Interviewer: What chemical problem does this site on the UspA stress protein from Alphaproteobacteria pose?

Designer: It offers a strand edge with backbone groups available for hydrogen bonding, hydrophobic side chains to cover, and several arginines nearby. A binder must accommodate all three. The structures and binding changes we discuss are computed, not measured.

Interviewer: The target is MYHRILVALSLEHGISERALETARALAAEGASIRAVHVIEPPNPAVRAYLDADLVAKARADAEARLRARVADAPGVEPVLLSGHSSRALTEYATDMGIDLIIVGSHRPGLSDYFLGTTAARVVRHAPCTVMVLR

The starting minibinder, 88 residues long, is GIDLDNPEDVRFFRDAEGYLYVALRFRDSKGRIVAMAYWLKPGQRKVPYEPGKTLEVEPLEDNRYLVILRDEKGEVIFERVYPEEEEQ

Predicted complex (target, then binder):
């Protein structure tokens, strides 16, 4: 059983409910569960053509979608991070004393590569146990 | 829940630098596969598992591995050689 759980969410789907179910199944009594999404910043060339209001709206929309995704999950804290996704997740996990990270695999059909590239980077650099969902 | 003391299967991949990826595979309450994944440096045999528990991976001949889970007192709670022999 784990006491400080980070659930890495893509706001694309489908796996979010499963990831939160897995977190609850592994949570010790009184454990914290954080649902974390990482927004990558636009590259500088694209940023030159973007309105600041559109960037702020995109961030607000991502935050609203994250909060909606966990609205039916009592006690789960939504957390929005900026940065490169595997680095942001593993640095946050270190800073917050996370003892379990739950991530999805983007390539579930690649059985010869038992980890997807994002999951492999998280496993390699995580300060704690990583559970991978397919 | 998930019975973390009783993995259904364990898979391995050794990279060119000698690091060993280890995936303990379980089924969730709906029968779907989940995996706990570890990255072991060359020569590393032990990693923390659940808080207070330890995962040990001991290389054997013929690309097999002995997998041991130990509890907080060091007692063996799971022990098996992988990969398992294929059925016919």
């Amino acid at each position: 059983m784990y006491h400080r759980i980070l659930v890495a969410l893509s706001l694309e789907h489908g796996i979010s409910e499963r990831a939160l179910e897995t977190a609850r199944a592994l949570a010790a009594e009184g454990a914290s569960i954080r649902a974390v999404h990482v927004i990558e910043p636009p590259n500088p060339a694209v940023r030159a053509y973007l309105d600041a209001d559109l960037v702020a709206k995109a961030r607000a929309d991502a935050e609203a979608r994250l909060r909606a995704r966990v609205a039916d999950a009592p006690g789960v804290e939504p957390v929005l991070l900026s940065g490169h996704s595997s680095r942001a997740l593993t640095e946050y996990a270190t800073d917050m004393g996370i003892d379990l990270i739950i991530v999805g695999s983007h390539r579930p059909g690649l059985s010869d590569y038992f980890l997807g590239t994002t999951a492999a980077r998280v496993v390699r650099h995580a300060p704690c146990t990583v559970m991978v969902l397919r | 829940g998930i019975d973390l003391d009783n993995p259904e299967d364990v898979r391995f991949f050794r990279d060119a630098e000698g690091y060993l990826y280890v995936a303990l595979r379980f089924r969730d309450s709906k029968g779907r596969i989940v995996a706990m994944a570890y990255w072991l440096k060359p020569g590393q045999r032990k990693v923390p598992y659940e808080p207070g528990k330890t995962l040990e991976v001991e290389p054997l001949e013929d690309n097999r591995y002995l997998v041991i889970l130990r509890d907080e007192k060091g007692e063996v709670i799971f022990e098996r050689v992988y990969p398992e022999e294929e059925e016919q």

How do they meet?

Designer: The binder's third strand pairs with the target's, Ala35 against target Val132 and Ala37 against target Val130. Each new design changes the parent, meaning the best design so far.

Interviewer: What does A37S do?

Designer: The modelled interface improves, and this becomes the parent. Like alanine, Ser37 touches target Val123 and keeps the backbone bond to Val130. Binder Ile33 gains packing and a backbone bond with target Arg134, though the contacts don't show why serine brings that about.

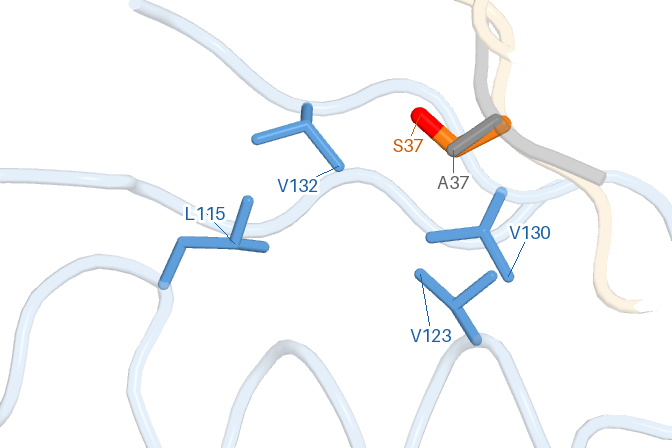
A37S near target Val123 and Val130, with the old side chain gray, the new one orange and target residues blue. The close-ups each come from a single predicted structure, whose polar contacts are dashed; some don't hold up in repeat predictions, and the text doesn't count them.

Interviewer: And P51L?

Designer: It is predicted to be harmful, so proline stays. In its loop, Pro51 rests against target Tyr2, whereas leucine only grazes target Met1 and His3. The rigid ring may hold the loop in position.

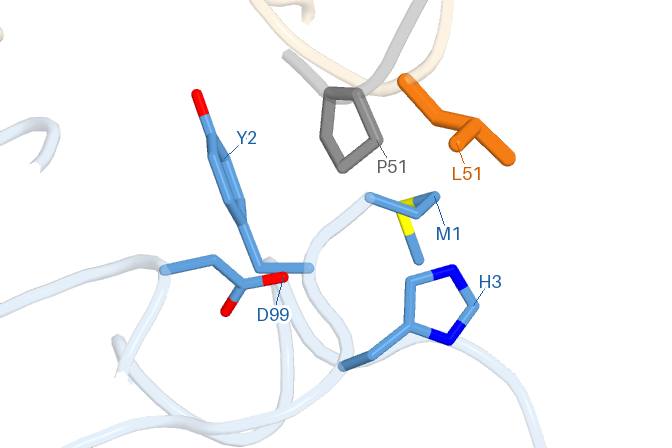
P51L beside target Met1, Tyr2 and His3.

Interviewer: What about A35E?

Designer: This change is predicted to be helpful and is carried forward. Glu35 keeps the backbone bond to target Val132 and reaches target Arg134, packing against it and forming a salt bridge. Both the length and the negative charge plausibly suit that arginine.

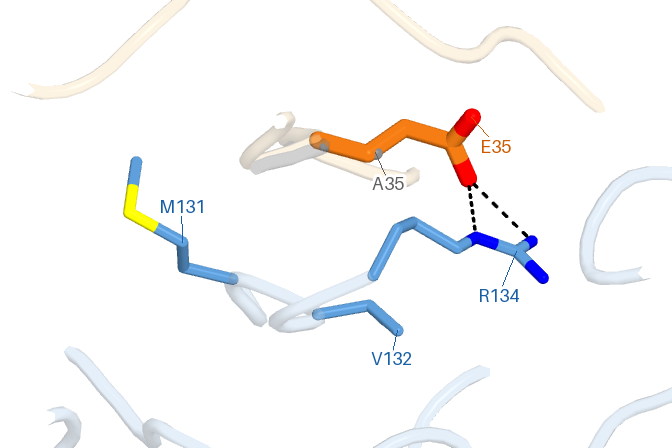
A35E with target Val132 and Arg134.

Interviewer: Then E35L, at the same position?

Designer: The modelled interface holds about level, and the parent keeps glutamate. Leucine gives up the salt bridge but packs against target Arg134 and Tyr113, and binder Asp9 and Arg11 also engage that tyrosine. Binder Ile2 leaves target Leu26. Gains and losses seem to cancel.

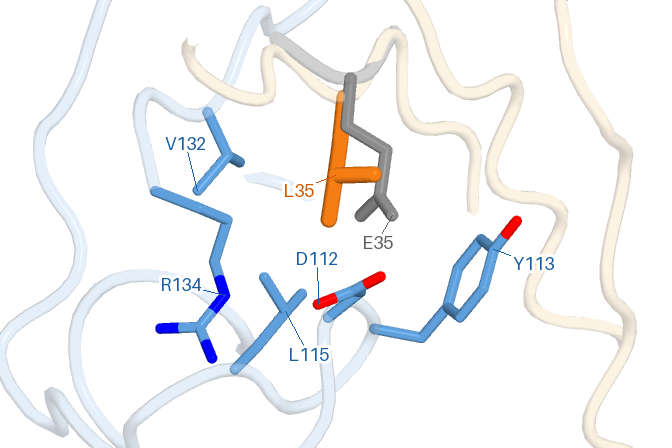
E35L among target Tyr113, Val132 and Arg134.

Interviewer: How does E50Y fare?

Designer: The modelled interface deteriorates sharply, so Glu50 stays. From the fourth strand, the glutamate hydrogen-bonds to the backbone of target Met1 and lies against Tyr2. Tyrosine keeps only the packing, which suggests the polar anchor matters, although binder Ile2 and Tyr21 lose contacts too.

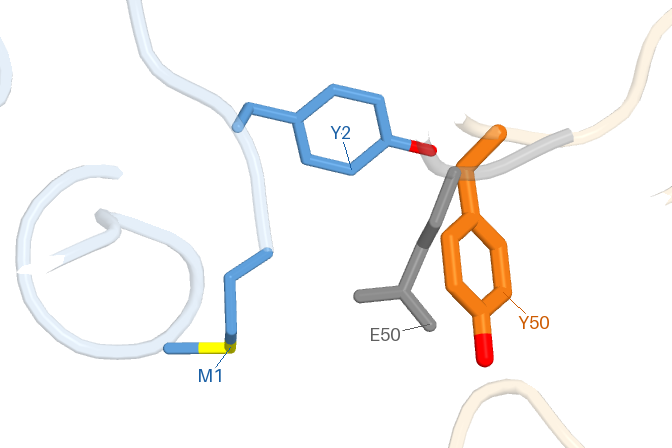
E50Y next to target Met1 and Tyr2.

Interviewer: What happens with Y19K, Y21F and E35L together?

Designer: The modelled interface improves, giving a new parent. On the binder's second strand, Phe21 keeps tyrosine's contact with target Val123 and adds Leu115, hydrophobic neighbours that should suit a ring without a hydroxyl. Lys19 replaces packing on target Arg124 with a nearby like charge, hardly an obvious benefit. Leu35 again meets target Tyr113, as do binder Asp9, Arg11 and Ala23. E35L alone makes little difference, so the other changes seem to contribute, but I can't separate them.

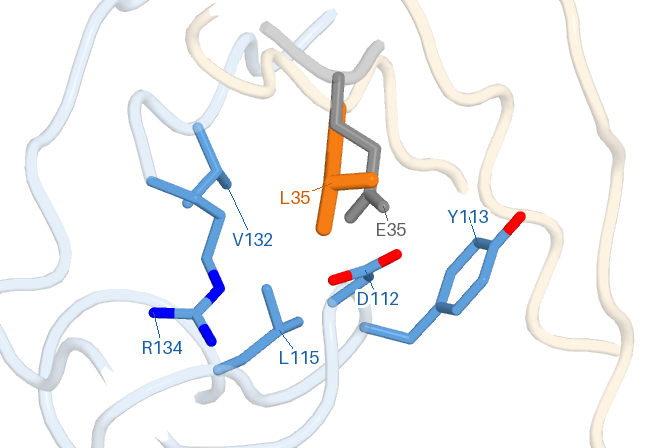
E35L in the combined design, with target Tyr113, Leu115 and Arg134.

Interviewer: And V10M with I33K?

Designer: The pair is predicted to be very harmful and is dropped. Binder Val10 only brushes target Tyr113, but Ile33, on the pairing strand, packs against target Asp112 and Arg134 and makes backbone bonds to Arg18 and Arg134. Neither replacement holds a steady contact. Lysine among arginines is a plausible culprit, though it isn't tested alone.

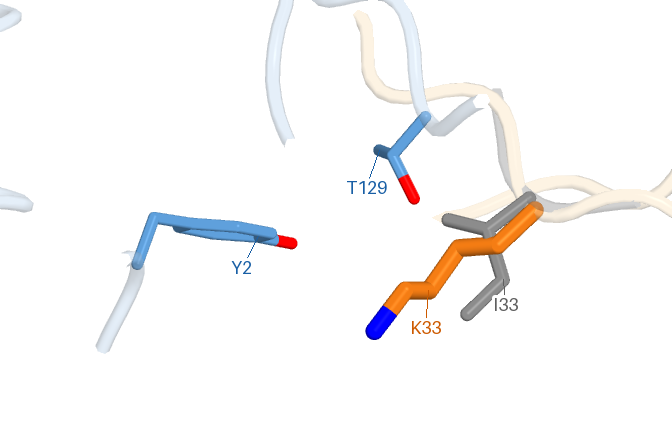
I33K with target Tyr2 and Thr129, the old binder overlaid on the new pose.

Interviewer: What does N6K do?

Designer: The modelled interface deteriorates, and Asn6 stays. Neither residue has a lasting target contact from this binder loop, yet the binder sits differently. The contacts don't explain it.

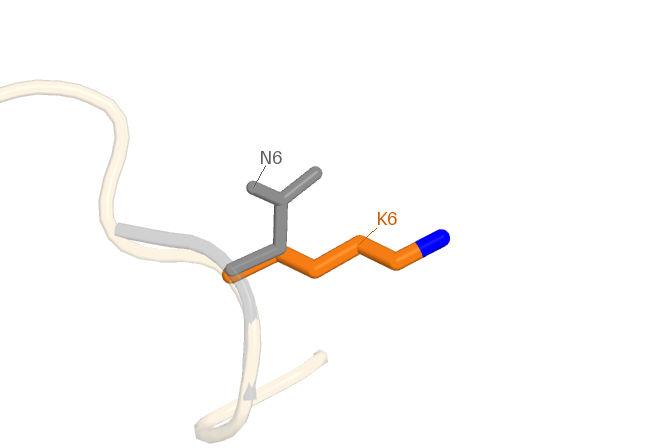
N6K, the old binder overlaid on the new pose, with no target residue close enough to draw.

Interviewer: How about F21L?

Designer: It is predicted to be strongly harmful, so phenylalanine remains. Binder Phe21 spans target Leu115 and Val123, while leucine meets target Thr22 instead, and binder Glu17 loses its salt bridge to target Arg124. Being hydrophobic is apparently insufficient here, and the broad ring may be needed.

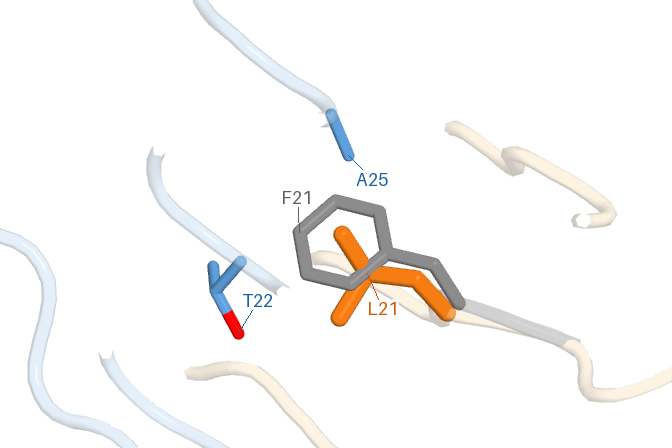
F21L near target Thr22 and Ala25, the old binder overlaid on the new pose.

Interviewer: Take D9S, K19R and Y38M together.

Designer: The modelled interface deteriorates, and none is kept. Ser9 loses aspartate's hydrogen bond to target Tyr113. Met38 hardly reaches target Thr129, which tyrosine both packs against and hydrogen-bonds to. Arg19 only skims target Arg124. The lost polar bonds could explain the result, but the blame can't be divided.

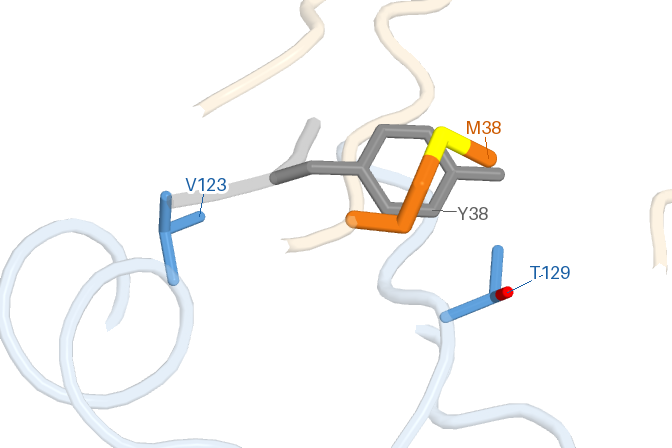
Y38M with target Val123 and Thr129.

Interviewer: What comes of V34W?

Designer: A large deterioration of the modelled interface, so it is discarded. On the pairing strand, Val34 fits against target Met131 and Leu133. Tryptophan ends up on target Val123, with the binder in another pose. It is probably too bulky for valine's place.

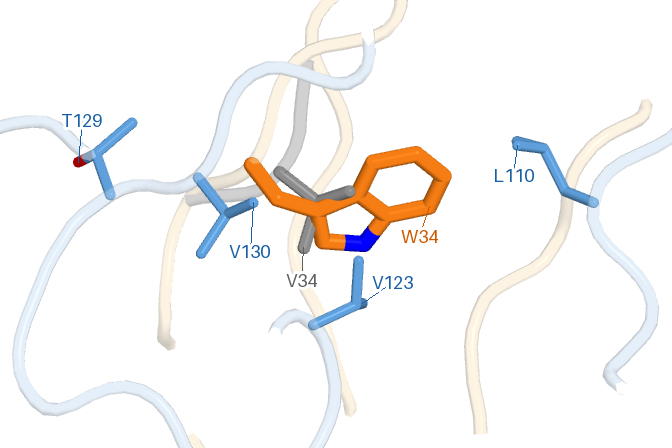
V34W near target Val123 and Val130, the old binder overlaid on the new pose.

Interviewer: And L35E, in the present parent?

Designer: The reversal is predicted to be harmful, and leucine stays. Glu35 regains the salt bridge to target Arg134, but it and binder Asp9 and Arg11 lose target Tyr113, while binder Phe21 loses target Leu115. Leucine and glutamate tie in the earlier parent, so leucine's advantage seems to depend on its neighbours, perhaps Phe21.

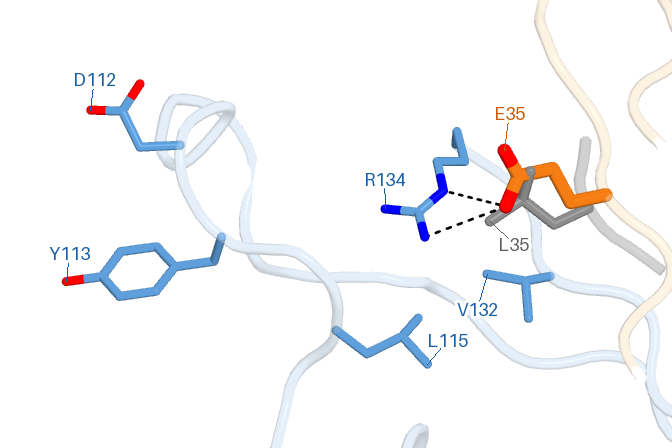
L35E among target Tyr113, Leu115 and Arg134.

Interviewer: What about D9Q?

Designer: The modelled interface deteriorates badly, so Asp9 stays on the binder's first strand. Its hydrogen bond to target Tyr113 disappears, glutamine finds no steady partner, and the pose shifts. A short carboxylate may suit that tyrosine better than a longer, neutral amide.

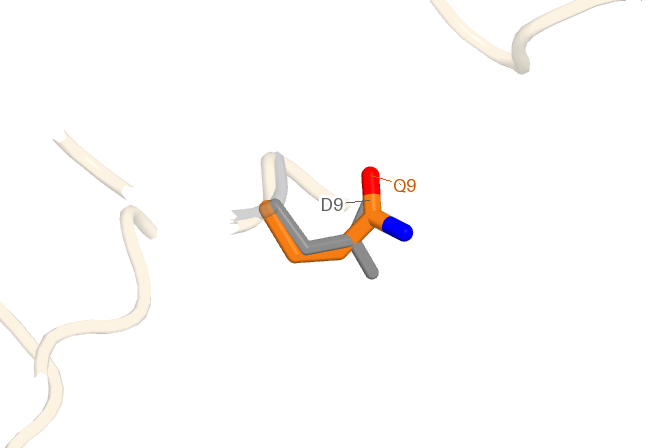
D9Q, the old binder overlaid on the new pose, with no target residue within drawing range.

Interviewer: And R11F, along the same strand?

Designer: That is predicted to be harmful and isn't kept. Arg11 lies against target Tyr113, as arginine often does with aromatic rings. Phenylalanine makes no lasting contact, and binder Leu4 loses target Leu26. Arginine's reach may be what counts.

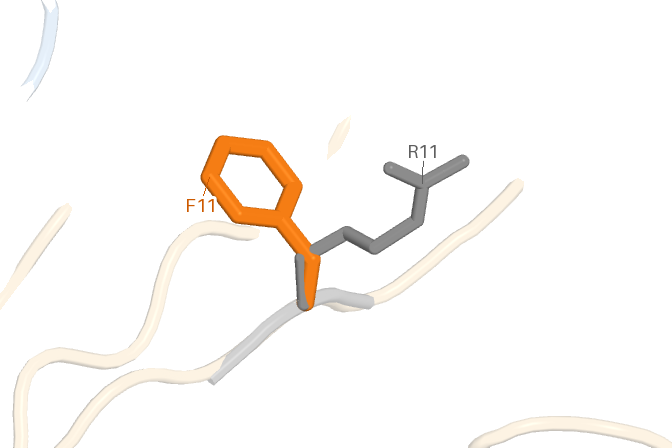
R11F, the old binder overlaid on the new pose, with no target residue near enough to show.

Interviewer: How do K19Q and E50D fare together?

Designer: The modelled interface deteriorates greatly, and the parent stands. The binder repositions, with Gln19 hydrogen-bonding to target Arg18 and Asp50 just touching target Tyr113, having lost Met1 and Tyr2. Aspartate may be too short for glutamate's anchor, which would fit the E50Y result, but K19Q could also contribute.

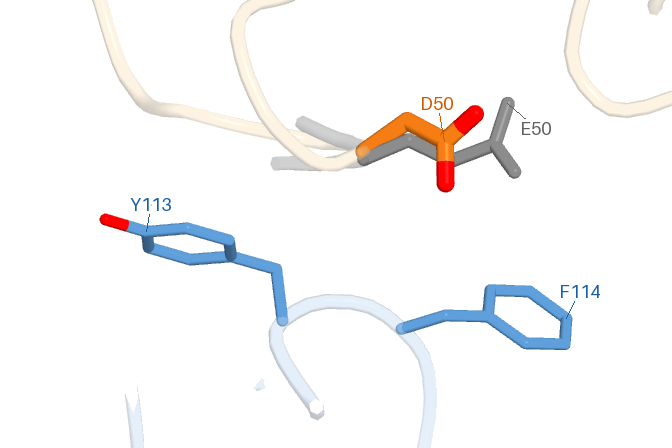
E50D near target Tyr113 and Phe114, the old binder overlaid on the new pose.

Interviewer: What about I2K, F21N and Y49A?

Designer: The combination is predicted to be very harmful and is set aside. Lys2 and Ala49 lose what are only faint contacts. Asn21 leaves target Leu115 and scarcely meets Val123, and binder Asp15 and Glu17 lose their salt bridges to target Arg124. Given F21L, I suspect the missing ring, without being able to isolate it.

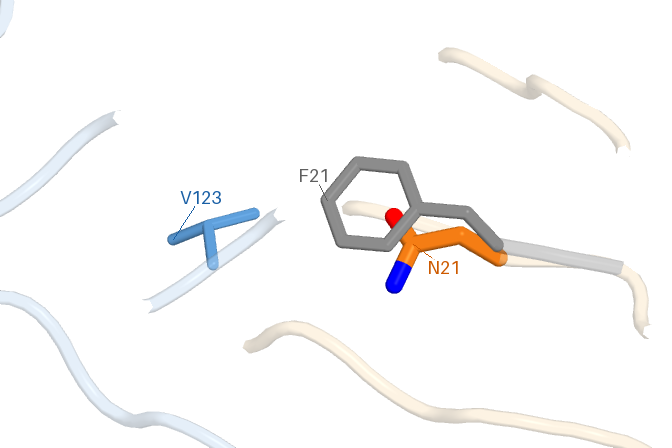
F21N beside target Val123, the old binder overlaid on the new pose.

Interviewer: What does L35F do?

Designer: The modelled interface deteriorates steeply, so Leu35 remains. Phenylalanine keeps the backbone bond to target Val132 and the packing on Arg134 but loses Tyr113. Binder Phe21 also loses target Leu115, and binder Arg25 loses target Tyr113. The stiff ring probably fits this cluster poorly.

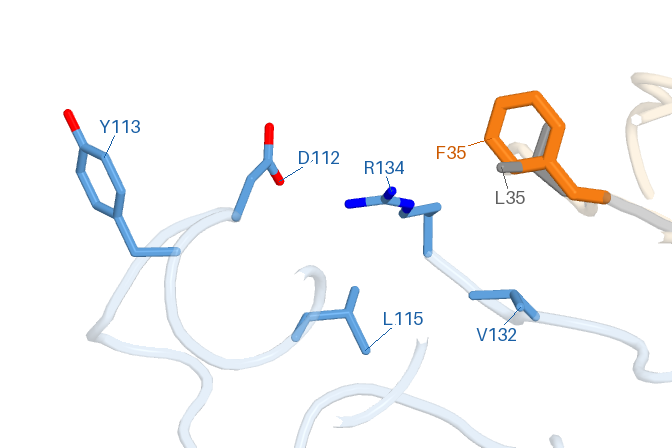
L35F among target Tyr113, Leu115 and Arg134.

Interviewer: And E17K, V34I and Y38E?

Designer: They are predicted to be severely harmful together and are dropped. No reliable pose emerges, so I can't describe new contacts. In the parent, Glu17 pairs with target Arg124, Val34 fits against target Met131 and Leu133, and Tyr38 bonds to target Thr129. Reversing a charge beside arginine looks unfavorable, but any of these changes could be responsible.

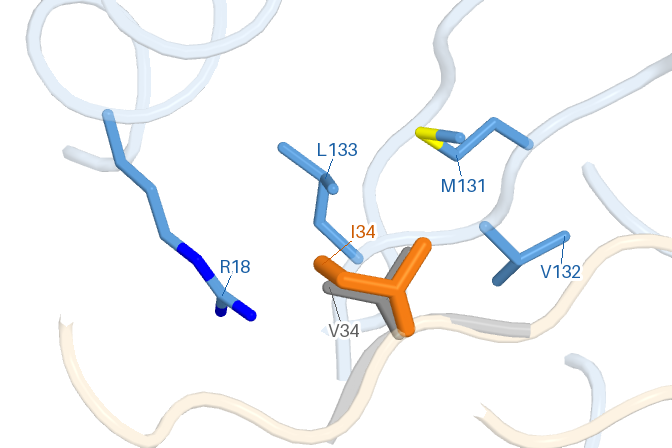
V34I near target Met131 and Leu133, the variant overlaid on the earlier design's pose.

Interviewer: What happens with S37A and Y49R?

Designer: The modelled interface improves, and both are kept. Ala37 makes the same contacts as serine, with target Val123 and Val130. On the fourth strand, Tyr49 only brushes target Tyr2 and Thr129, whereas Arg49 makes hydrogen bonds to both that involve backbone atoms. Binder Pro48 gains one to target Thr129, while binder Glu17 loses its salt bridge. The new bonds point toward Arg49, but it isn't tested alone.

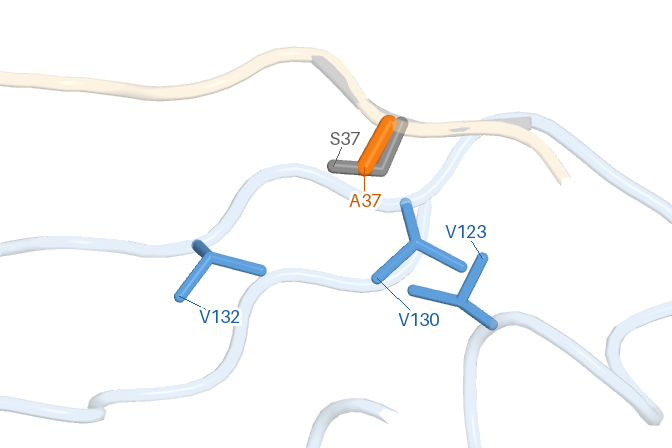
S37A with target Val123, Val130 and Val132.

Interviewer: Which design is best overall?

Designer: That one, carrying Y19K, Y21F, A35L and Y49R relative to the start. Its modelled interface is far better than the starting one, and is predicted with confidence.

Its sequence is GIDLDNPEDVRFFRDAEGKLFVALRFRDSKGRIVLMAYWLKPGQRKVPREPGKTLEVEPLEDNRYLVILRDEKGEVIFERVYPEEEEQ

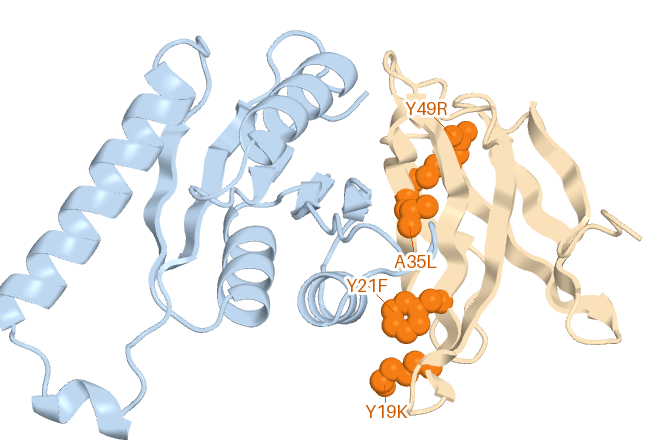
The final complex, target pale blue and binder pale orange, with side chains that differ from the start as orange spheres.

Interviewer: So what does this target want from a binder?

Designer: The predictions favor a strand paired with target Val130, Val132 and Arg134 through binder positions 37, 35 and 33. Along it they favor isoleucine at 33, compact valine at 34, leucine at 35 and a small residue at 37. Binder Phe21 covers the hydrophobic patch at target Val123, and Asp9 and Arg11 join Leu35 around target Tyr113. Binder Glu50 and Pro51 hold the target's N-terminus, while Tyr38 and Arg49 bond to target Thr129.

They argue against large rings at 34 or 35, losing the ring at 21, and replacing the carboxylates at 9 or 50. Less certainly, they disfavor lysine at 17 or 33, near the target's arginines.